Interface edits in a nanobody designed against a Planctomycetia SET domain-containing protein

Target, a SET domain-containing protein from Planctomycetia (possibly a single domain of it): MHYFRLKPSTIAGAGVGVFATTDIPRGTVLRELFAPDDVRRLTWAEFAALDVPSDVKENFVTRYETECFVPACFNRISVGWYLNDSEEPNLAHDANYDYYALRAIAAGEELLIRYDDL

Starting binder, a 123-residue nanobody: QVQLVESGGGMVQPGGSLRLSCAASGFKIQVYAMHWVRRAPGKGPEWVSTIFFDEESKYYADSVKGRFTISRDNAKNTLYLQMNSLKPEDTALYYCAKGGNRGWGNIAGLKYWGQGTQVTVSS

Folding the sequences together gives this model.
Amino acid sequence: MHYFRLKPSTIAGAGVGVFATTDIPRGTVLRELFAPDDVRRLTWAEFAALDVPSDVKENFVTRYETECFVPACFNRISVGWYLNDSEEPNLAHDANYDYYALRAIAAGEELLIRYDDL
Amino acid sequence: QVQLVESGGGMVQPGGSLRLSCAASGFKIQVYAMHWVRRAPGKGPEWVSTIFFDEESKYYADSVKGRFTISRDNAKNTLYLQMNSLKPEDTALYYCAKGGNRGWGNIAGLKYWGQGTQVTVSS
Repeated sequence: MHYFRLKPSTIAGAGVGVFATTDIPRGTVLRELFAPDDVRRLTWAEFAALDVPSDVKENFVTRYETECFVPACFNRISVGWYLNDSEEPNLAHDANYDYYALRAIAAGEELLIRYDDL
Repeated sequence: QVQLVESGGGMVQPGGSLRLSCAASGFKIQVYAMHWVRRAPGKGPEWVSTIFFDEESKYYADSVKGRFTISRDNAKNTLYLQMNSLKPEDTALYYCAKGGNRGWGNIAGLKYWGQGTQVTVSS
């Protein structure tokens, strides 16, 4: 069981970031980043129809051409939604969107992904 | 391949108006946050405005609020900036930029920019 810490990101202007609380060996899968069933797939029409303030829903969306992915509940957001972008990430995802450590990650280090790979 | 081509710049007197256009290709403009950024002579980039998927989600730098209006035409895949009541300090090279596929993104980390269109405000 892995736990994460949310605090100000090491990246200027990125807001909140996700941080390791323990050392994480290379190849470790971090399933705890998202709760089961926490990610909803929506069409863009469904996204527009969400009764959620625009600045809230626009902040927590992964965008694709014909669809998008959002939290199942915008008031119970899994920590993985706060993962910030980097061109030198320490996490990647597999085909099932399970995130894993690309290298050993020290306790206290910010967890980072590459958004262009999503 | 993402391409952004700005146009509509020119010379105008103080108090005048211009409408900038940004023709986008390689992606659907509606899907992403789209930005206008400007670079005055000898200065770094300055964020001007952002529009999101929801057309009511429009944001402006304080220096342009009330004078500039961001908009888009999704059918033409084109972003616009209507600039009214122009001032000499609005003189800059204006770029449009595409946001990333998650959230707001960090504007300092924007990867896709056009070549820009020059706006010069002088008497």

The site combined helical target residues, including W44, F47 and the stretch from S54 to N59, with a loop running from V61 to E65. It also took in the aromatic residues W81 and Y115 and an acidic patch formed by D85, E87 and D116. The binder's CDR1 lay against target W44, R63 and E65, while CDR2 met W44, F47, S54 and E58. CDR3 followed the target backbone at V61 and R63 and reached W81, Y115 and the acidic patch.

Residues are numbered sequentially along each chain rather than by an antibody scheme, and all edits were in the binder. Each mutant was made from, and compared with, the best design so far, termed the incumbent. All structures and binding effects, however plausible, were computed rather than measured.

The binder bearing K28->F and F53->N was predicted to engage the target less tightly than the starting design. In CDR1, K28 had rested against target E65, and in CDR2, F53 had lain against target W44 and F47. The mutant could not be placed reliably, so its contacts were unknown. A small polar asparagine would be a poor substitute in that aromatic cluster, although either edit could have caused the decline.

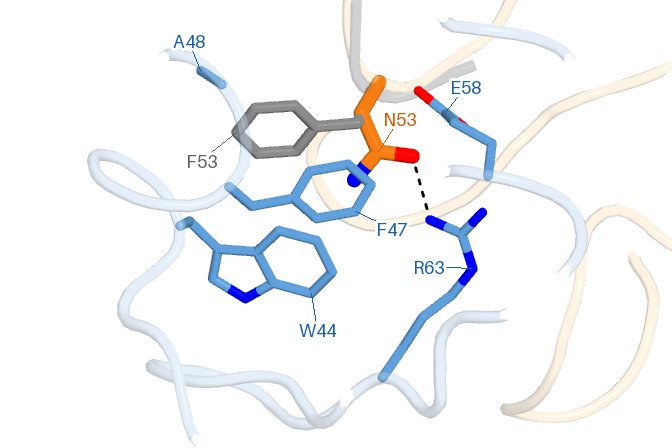
Binder edit F53->N, with the old side chain in gray, the new one in orange, and target W44, F47, A48, E58 and R63 in blue. Only one of the repeated predictions is pictured each time, with dashes for its possible hydrogen bonds; the text follows the consensus of the predictions, so the two can differ.

Introducing F53->K and R102->G produced a large decline in predicted binding. In CDR3, R102 had hydrogen-bonded to target T62 and the G80 backbone while lying against W81 and Y115. No dependable model of the complex emerged. Glycine removed that entire side chain and lysine replaced the aromatic ring at position 53 with a charge, so both edits may have contributed.

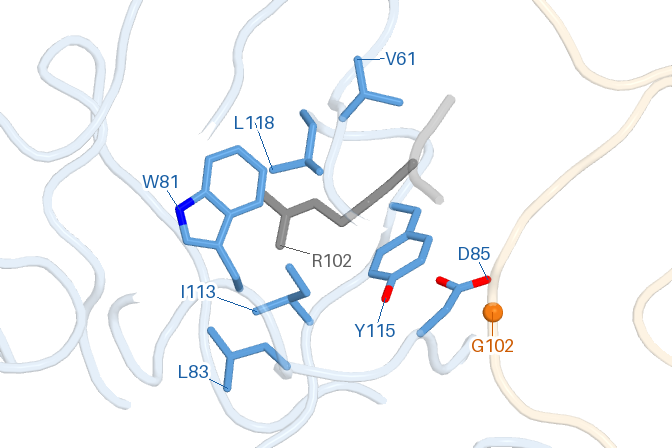
R102->G near target V61, W81, Y115 and L118, with the mutant laid onto the incumbent's pose.

With N101->Y and N106->I, modelled binding weakened sharply. These CDR3 asparagines had hydrogen-bonded to the target backbone, N101 at R63 and Y115 and N106 at A12. The mutant's position on the target was uncertain, but a bulky ring and a nonpolar branched chain were plausibly ill suited to replace compact amides.

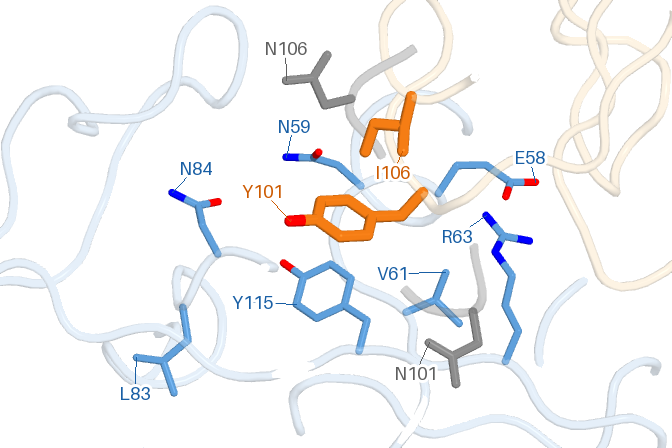
N101->Y and N106->I near target V61, R63 and Y115, with the mutant laid onto the incumbent's pose.

For the F52->G mutant, binding was expected to improve. The CDR2 phenylalanine had pressed against target E58, which glycine hardly reached. Binder S57 gained a hydrogen bond to E58, and binder D54 formed a salt bridge with target K57, though it also came near the like charge of E58. Removing the ring apparently let polar neighbours engage this charged helix. The mutant became the incumbent.

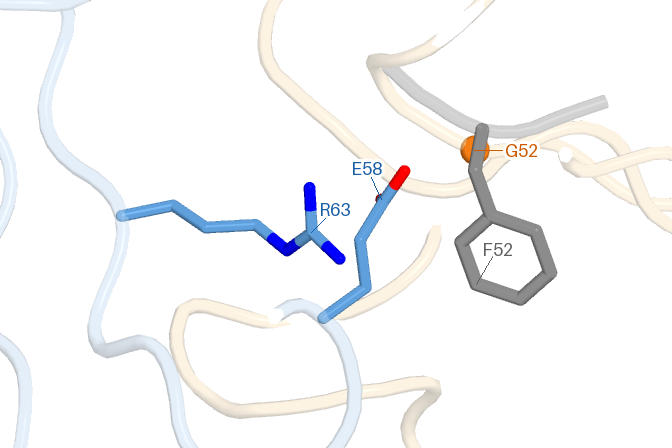
F52->G beside target E58 and R63.

The K28->R mutant was predicted to preserve affinity at about the incumbent's level. Arginine kept the contact with target E65 and added a hydrogen bond to its backbone, while binder F53 lost contact with target A48. Either long, basic side chain seemed to serve beside this glutamate, and K28 was retained.

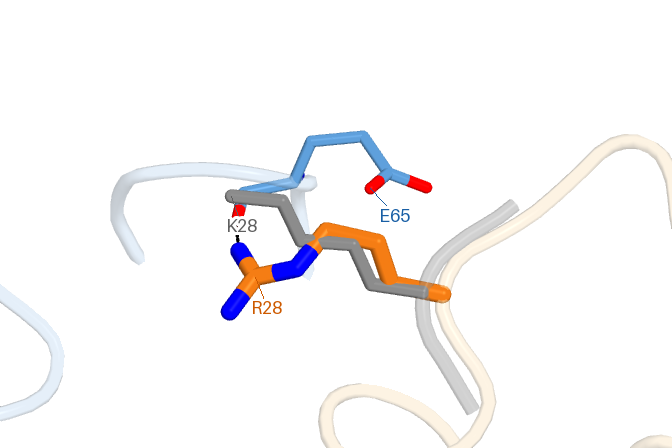
K28->R beside target E65.

After E56->D and K111->R, computed affinity improved. In CDR2, the shorter D56 hydrogen-bonded to target S54, which E56 had simply touched. In CDR3, R111 kept the lysine's salt bridges to target E87 and D116 and added one to D85, despite remaining near the positive target R114. Arginine's broad guanidinium group may span clustered carboxylates better, but the edits were not tested separately. Both were carried forward.

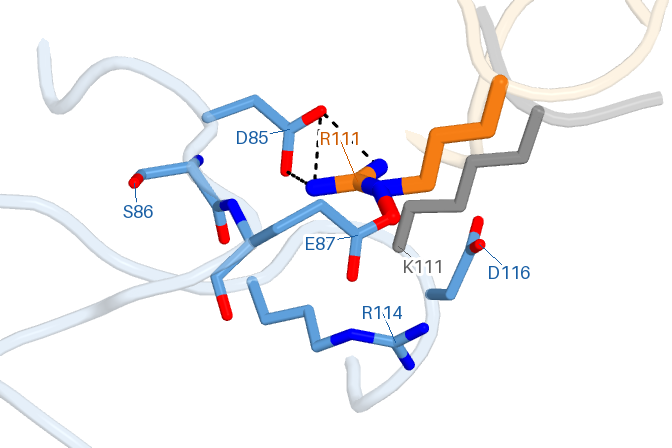
K111->R among target D85, E87, R114 and D116.

The binder bearing D56->S and W104->K was predicted to hold the target far less tightly than the incumbent. Serine maintained the hydrogen bond to target S54. In CDR3, W104 had lain against target E58 and N59, whereas lysine instead met Y82 and the backbone of A14 and V16. Binder V31 also lost contact with target E65. The changed partners pointed to loss of the ring as the likelier cause, without isolating it.

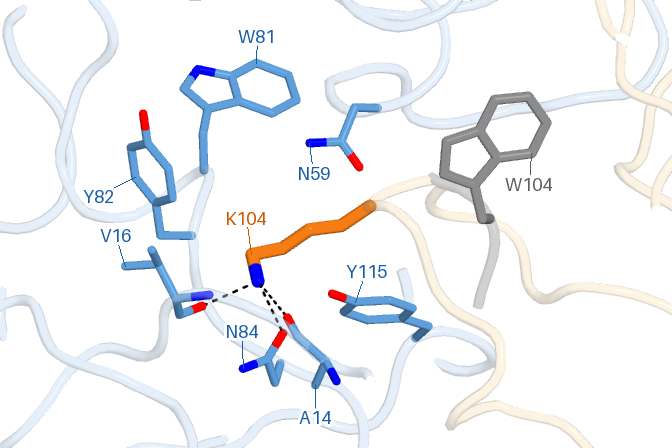
W104->K near target A14, V16, N59 and Y82, with the incumbent laid onto the mutant's pose.

Introducing Y59->F and G103->S led to a decline in modelled binding. Lacking the hydroxyl, F59 in CDR2 still touched target D55 but no longer hydrogen-bonded to its backbone. In CDR3, G103 had used its backbone to bond with target V61 and R63, which serine only grazed. The bonds from binder N101 to target Y115 and from binder N106 to target A12 also disappeared. Even a small side chain may have unsettled CDR3, although the missing hydroxyl could also have mattered.

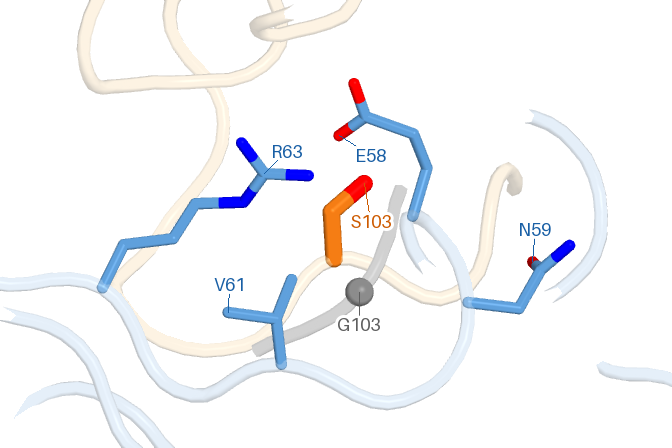
G103->S beside target E58, N59, V61 and R63.

With Y32->M and W104->Y, predicted binding improved. Methionine in CDR1 rested against target R63, as tyrosine had. Y104 preserved the tryptophan's contacts with target E58 and N59 and added a hydrogen bond to the target S54 backbone. Elsewhere, binder F53 gained contact with target A48, and binder V31 lost contact with target E65. A ring tipped with a hydroxyl plausibly suited this polar helix, but the gain could be assigned only to the pair. Both edits entered the incumbent.

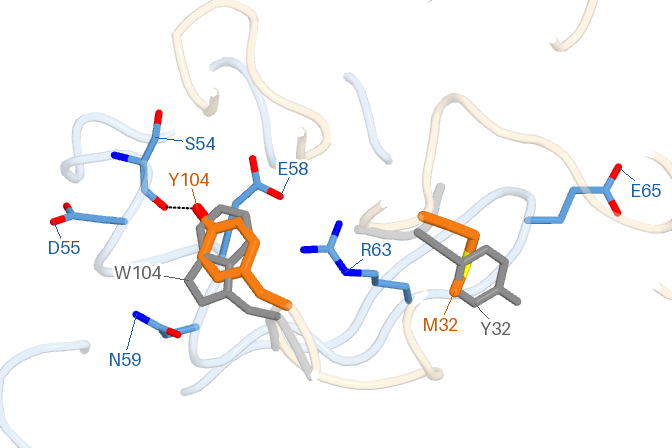
W104->Y and Y32->M with target S54, E58, N59 and R63.

For the N101->E and R102->K mutant, binding was expected to deteriorate greatly. N101 had bonded to the backbone of target R63 and Y115, while R102 had bonded to target T62 amid W81, Y115 and L118. The mutant gave no trustworthy arrangement. Glutamate lacks asparagine's side-chain hydrogen-bond donor, and lysine keeps arginine's charge without its flat, multiply donating end, so either could have been responsible.

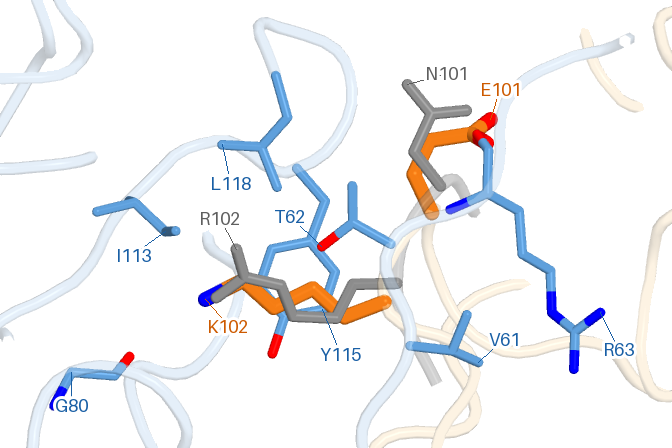
R102->K and N101->E with target T62, R63, Y115 and L118.

The G103->H mutant was predicted to have much lower affinity. Histidine touched target Y115 but gave up the glycine's backbone bonds to target V61 and R63. Binder N101 and N106 again lost their bonds to target Y115 and A12, and a new bond from binder Y112 to target D116 did not compensate. Together with the serine-containing mutant, this suggested that the loop needed glycine's small size or flexibility to approach the target backbone.

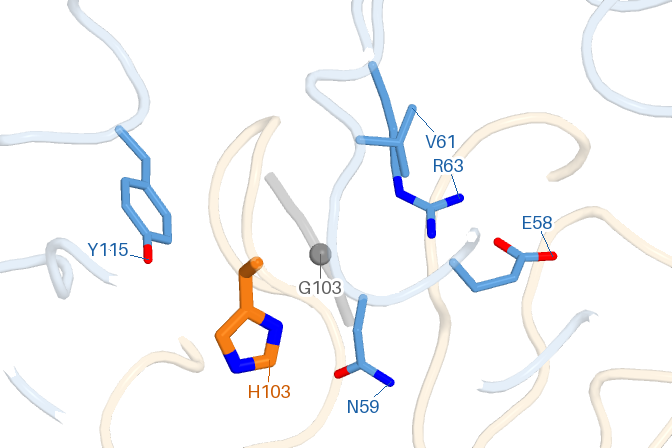
G103->H near target V61, R63 and Y115.

After R102->L, computed affinity was greatly reduced. Leucine retained none of the arginine's contacts with target T62, W81, Y115 and L118, and merely brushed N59. Binder M32 lost contact with target R63, and the same two asparagine bonds were broken. Hydrophobic character alone thus appeared insufficient at position 102, where arginine probably anchored the surrounding loop through both reach and hydrogen bonding.

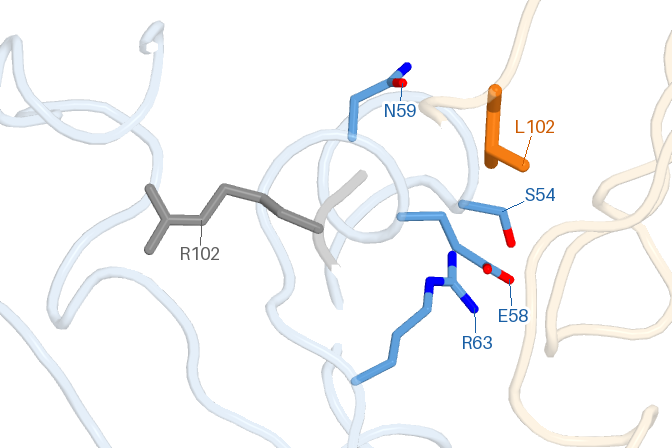
R102->L near target S54, E58, N59 and R63, with the incumbent laid onto the mutant's pose.

The binder bearing S57->R and R102->L was predicted to engage the target far less tightly than the incumbent. Besides the arginine at position 102, it lacked the CDR2 serine that had hydrogen-bonded to target E58. Its contacts could not be established. Because R102->L had been very damaging alone, this mutant said little about position 57.

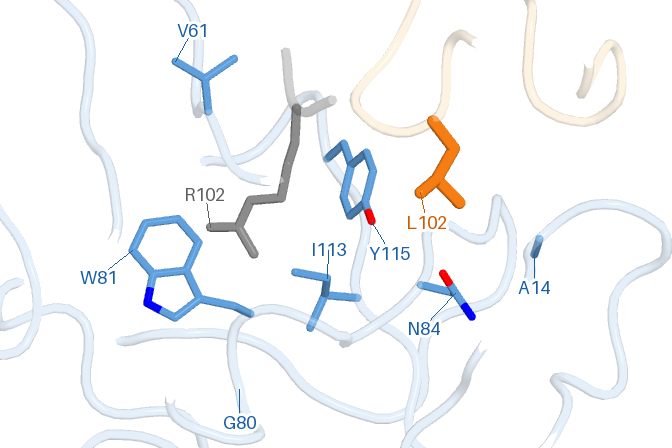
R102->L near target V61, G80, W81 and Y115, with the double mutant laid onto the incumbent's pose.

Introducing S57->R alone brought a large decline in predicted binding. Arginine might have seemed a natural partner for target E58, yet with it in place of the hydrogen-bonding serine, the complex could not be modelled with confidence. As with F52->G, the result suggested that CDR2 accommodated this glutamate better with small residues at positions 52 and 57.

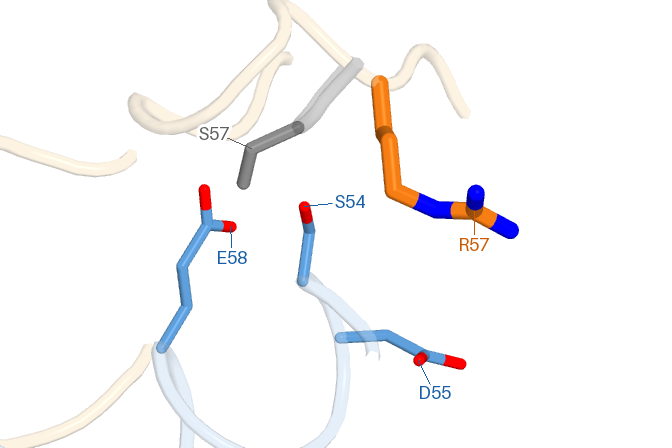
S57->R beside target S54, D55 and E58.

With V31->Y and M32->Y, modelled binding weakened. Y31 kept the valine's contact with target W44 and its backbone bond to target R63, and the restored Y32 still met R63. Binder K28 lost contact with target E65, while binder F53 and Y104 gained contacts around target E58. These changes did not clearly explain the decline or show which edit caused it.

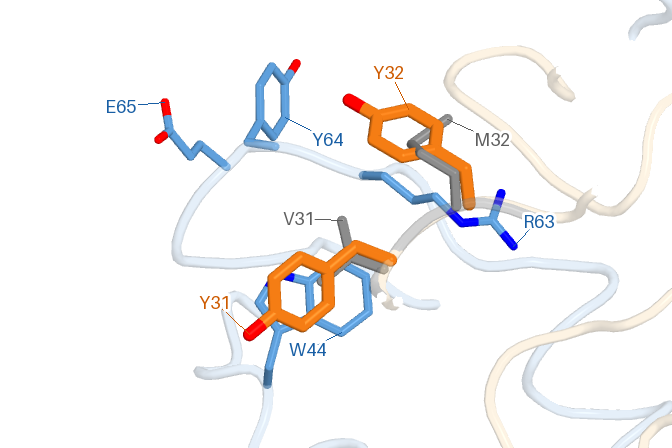
V31->Y and M32->Y with target W44, R63, Y64 and E65.

For the Y104->A mutant, binding was expected to deteriorate severely. Alanine made a backbone hydrogen bond with target E58 but lost the ring's packing against E58 and N59 and the bond to target S54. Binder N106 also lost its bond to target A12. This single edit supported the inference from the lysine-containing mutant that position 104 needed a large aromatic side chain.

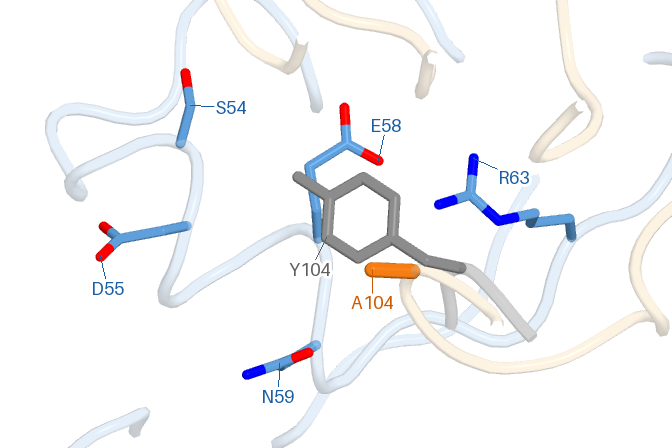
Y104->A beside target S54, E58 and N59.

The best design overall carried Y32->M, F52->G, E56->D, W104->Y and K111->R. It was predicted to bind far better than the starting design, and its interface was modelled with confidence.

Final sequence: QVQLVESGGGMVQPGGSLRLSCAASGFKIQVMAMHWVRRAPGKGPEWVSTIGFDEDSKYYADSVKGRFTISRDNAKNTLYLQMNSLKPEDTALYYCAKGGNRGYGNIAGLRYWGQGTQVTVSS

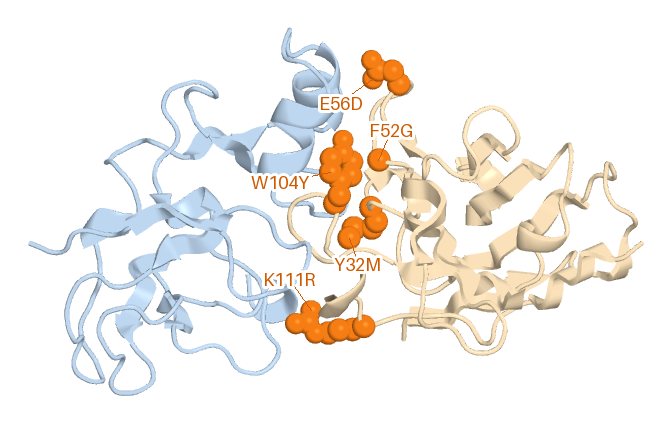
The final complex, with the target in pale blue, the binder in pale orange, and side chains that differ from the start as orange spheres.

The predictions favored a binder anchored through CDR3, with arginine at position 102 against target T62, W81 and Y115, glycine at 103 along the target backbone, and an aromatic ring at 104 over target E58 and N59. Paired edits gave less direct support to tyrosine as that ring, to asparagines at 101 and 106 for backbone hydrogen bonds, and to arginine at 111 for the acidic patch.

In CDR2, the predictions favored glycine at 52 and serine at 57 near target E58. Paired edits were also consistent with phenylalanine at 53 against target W44 and F47, aspartate at 56 beside target S54, and valine and methionine at CDR1 positions 31 and 32. Position 28 accepted lysine or arginine. The changes to avoid were added bulk at 52, 57 or 103, replacement of the arginine at 102, and removal of the ring at 104.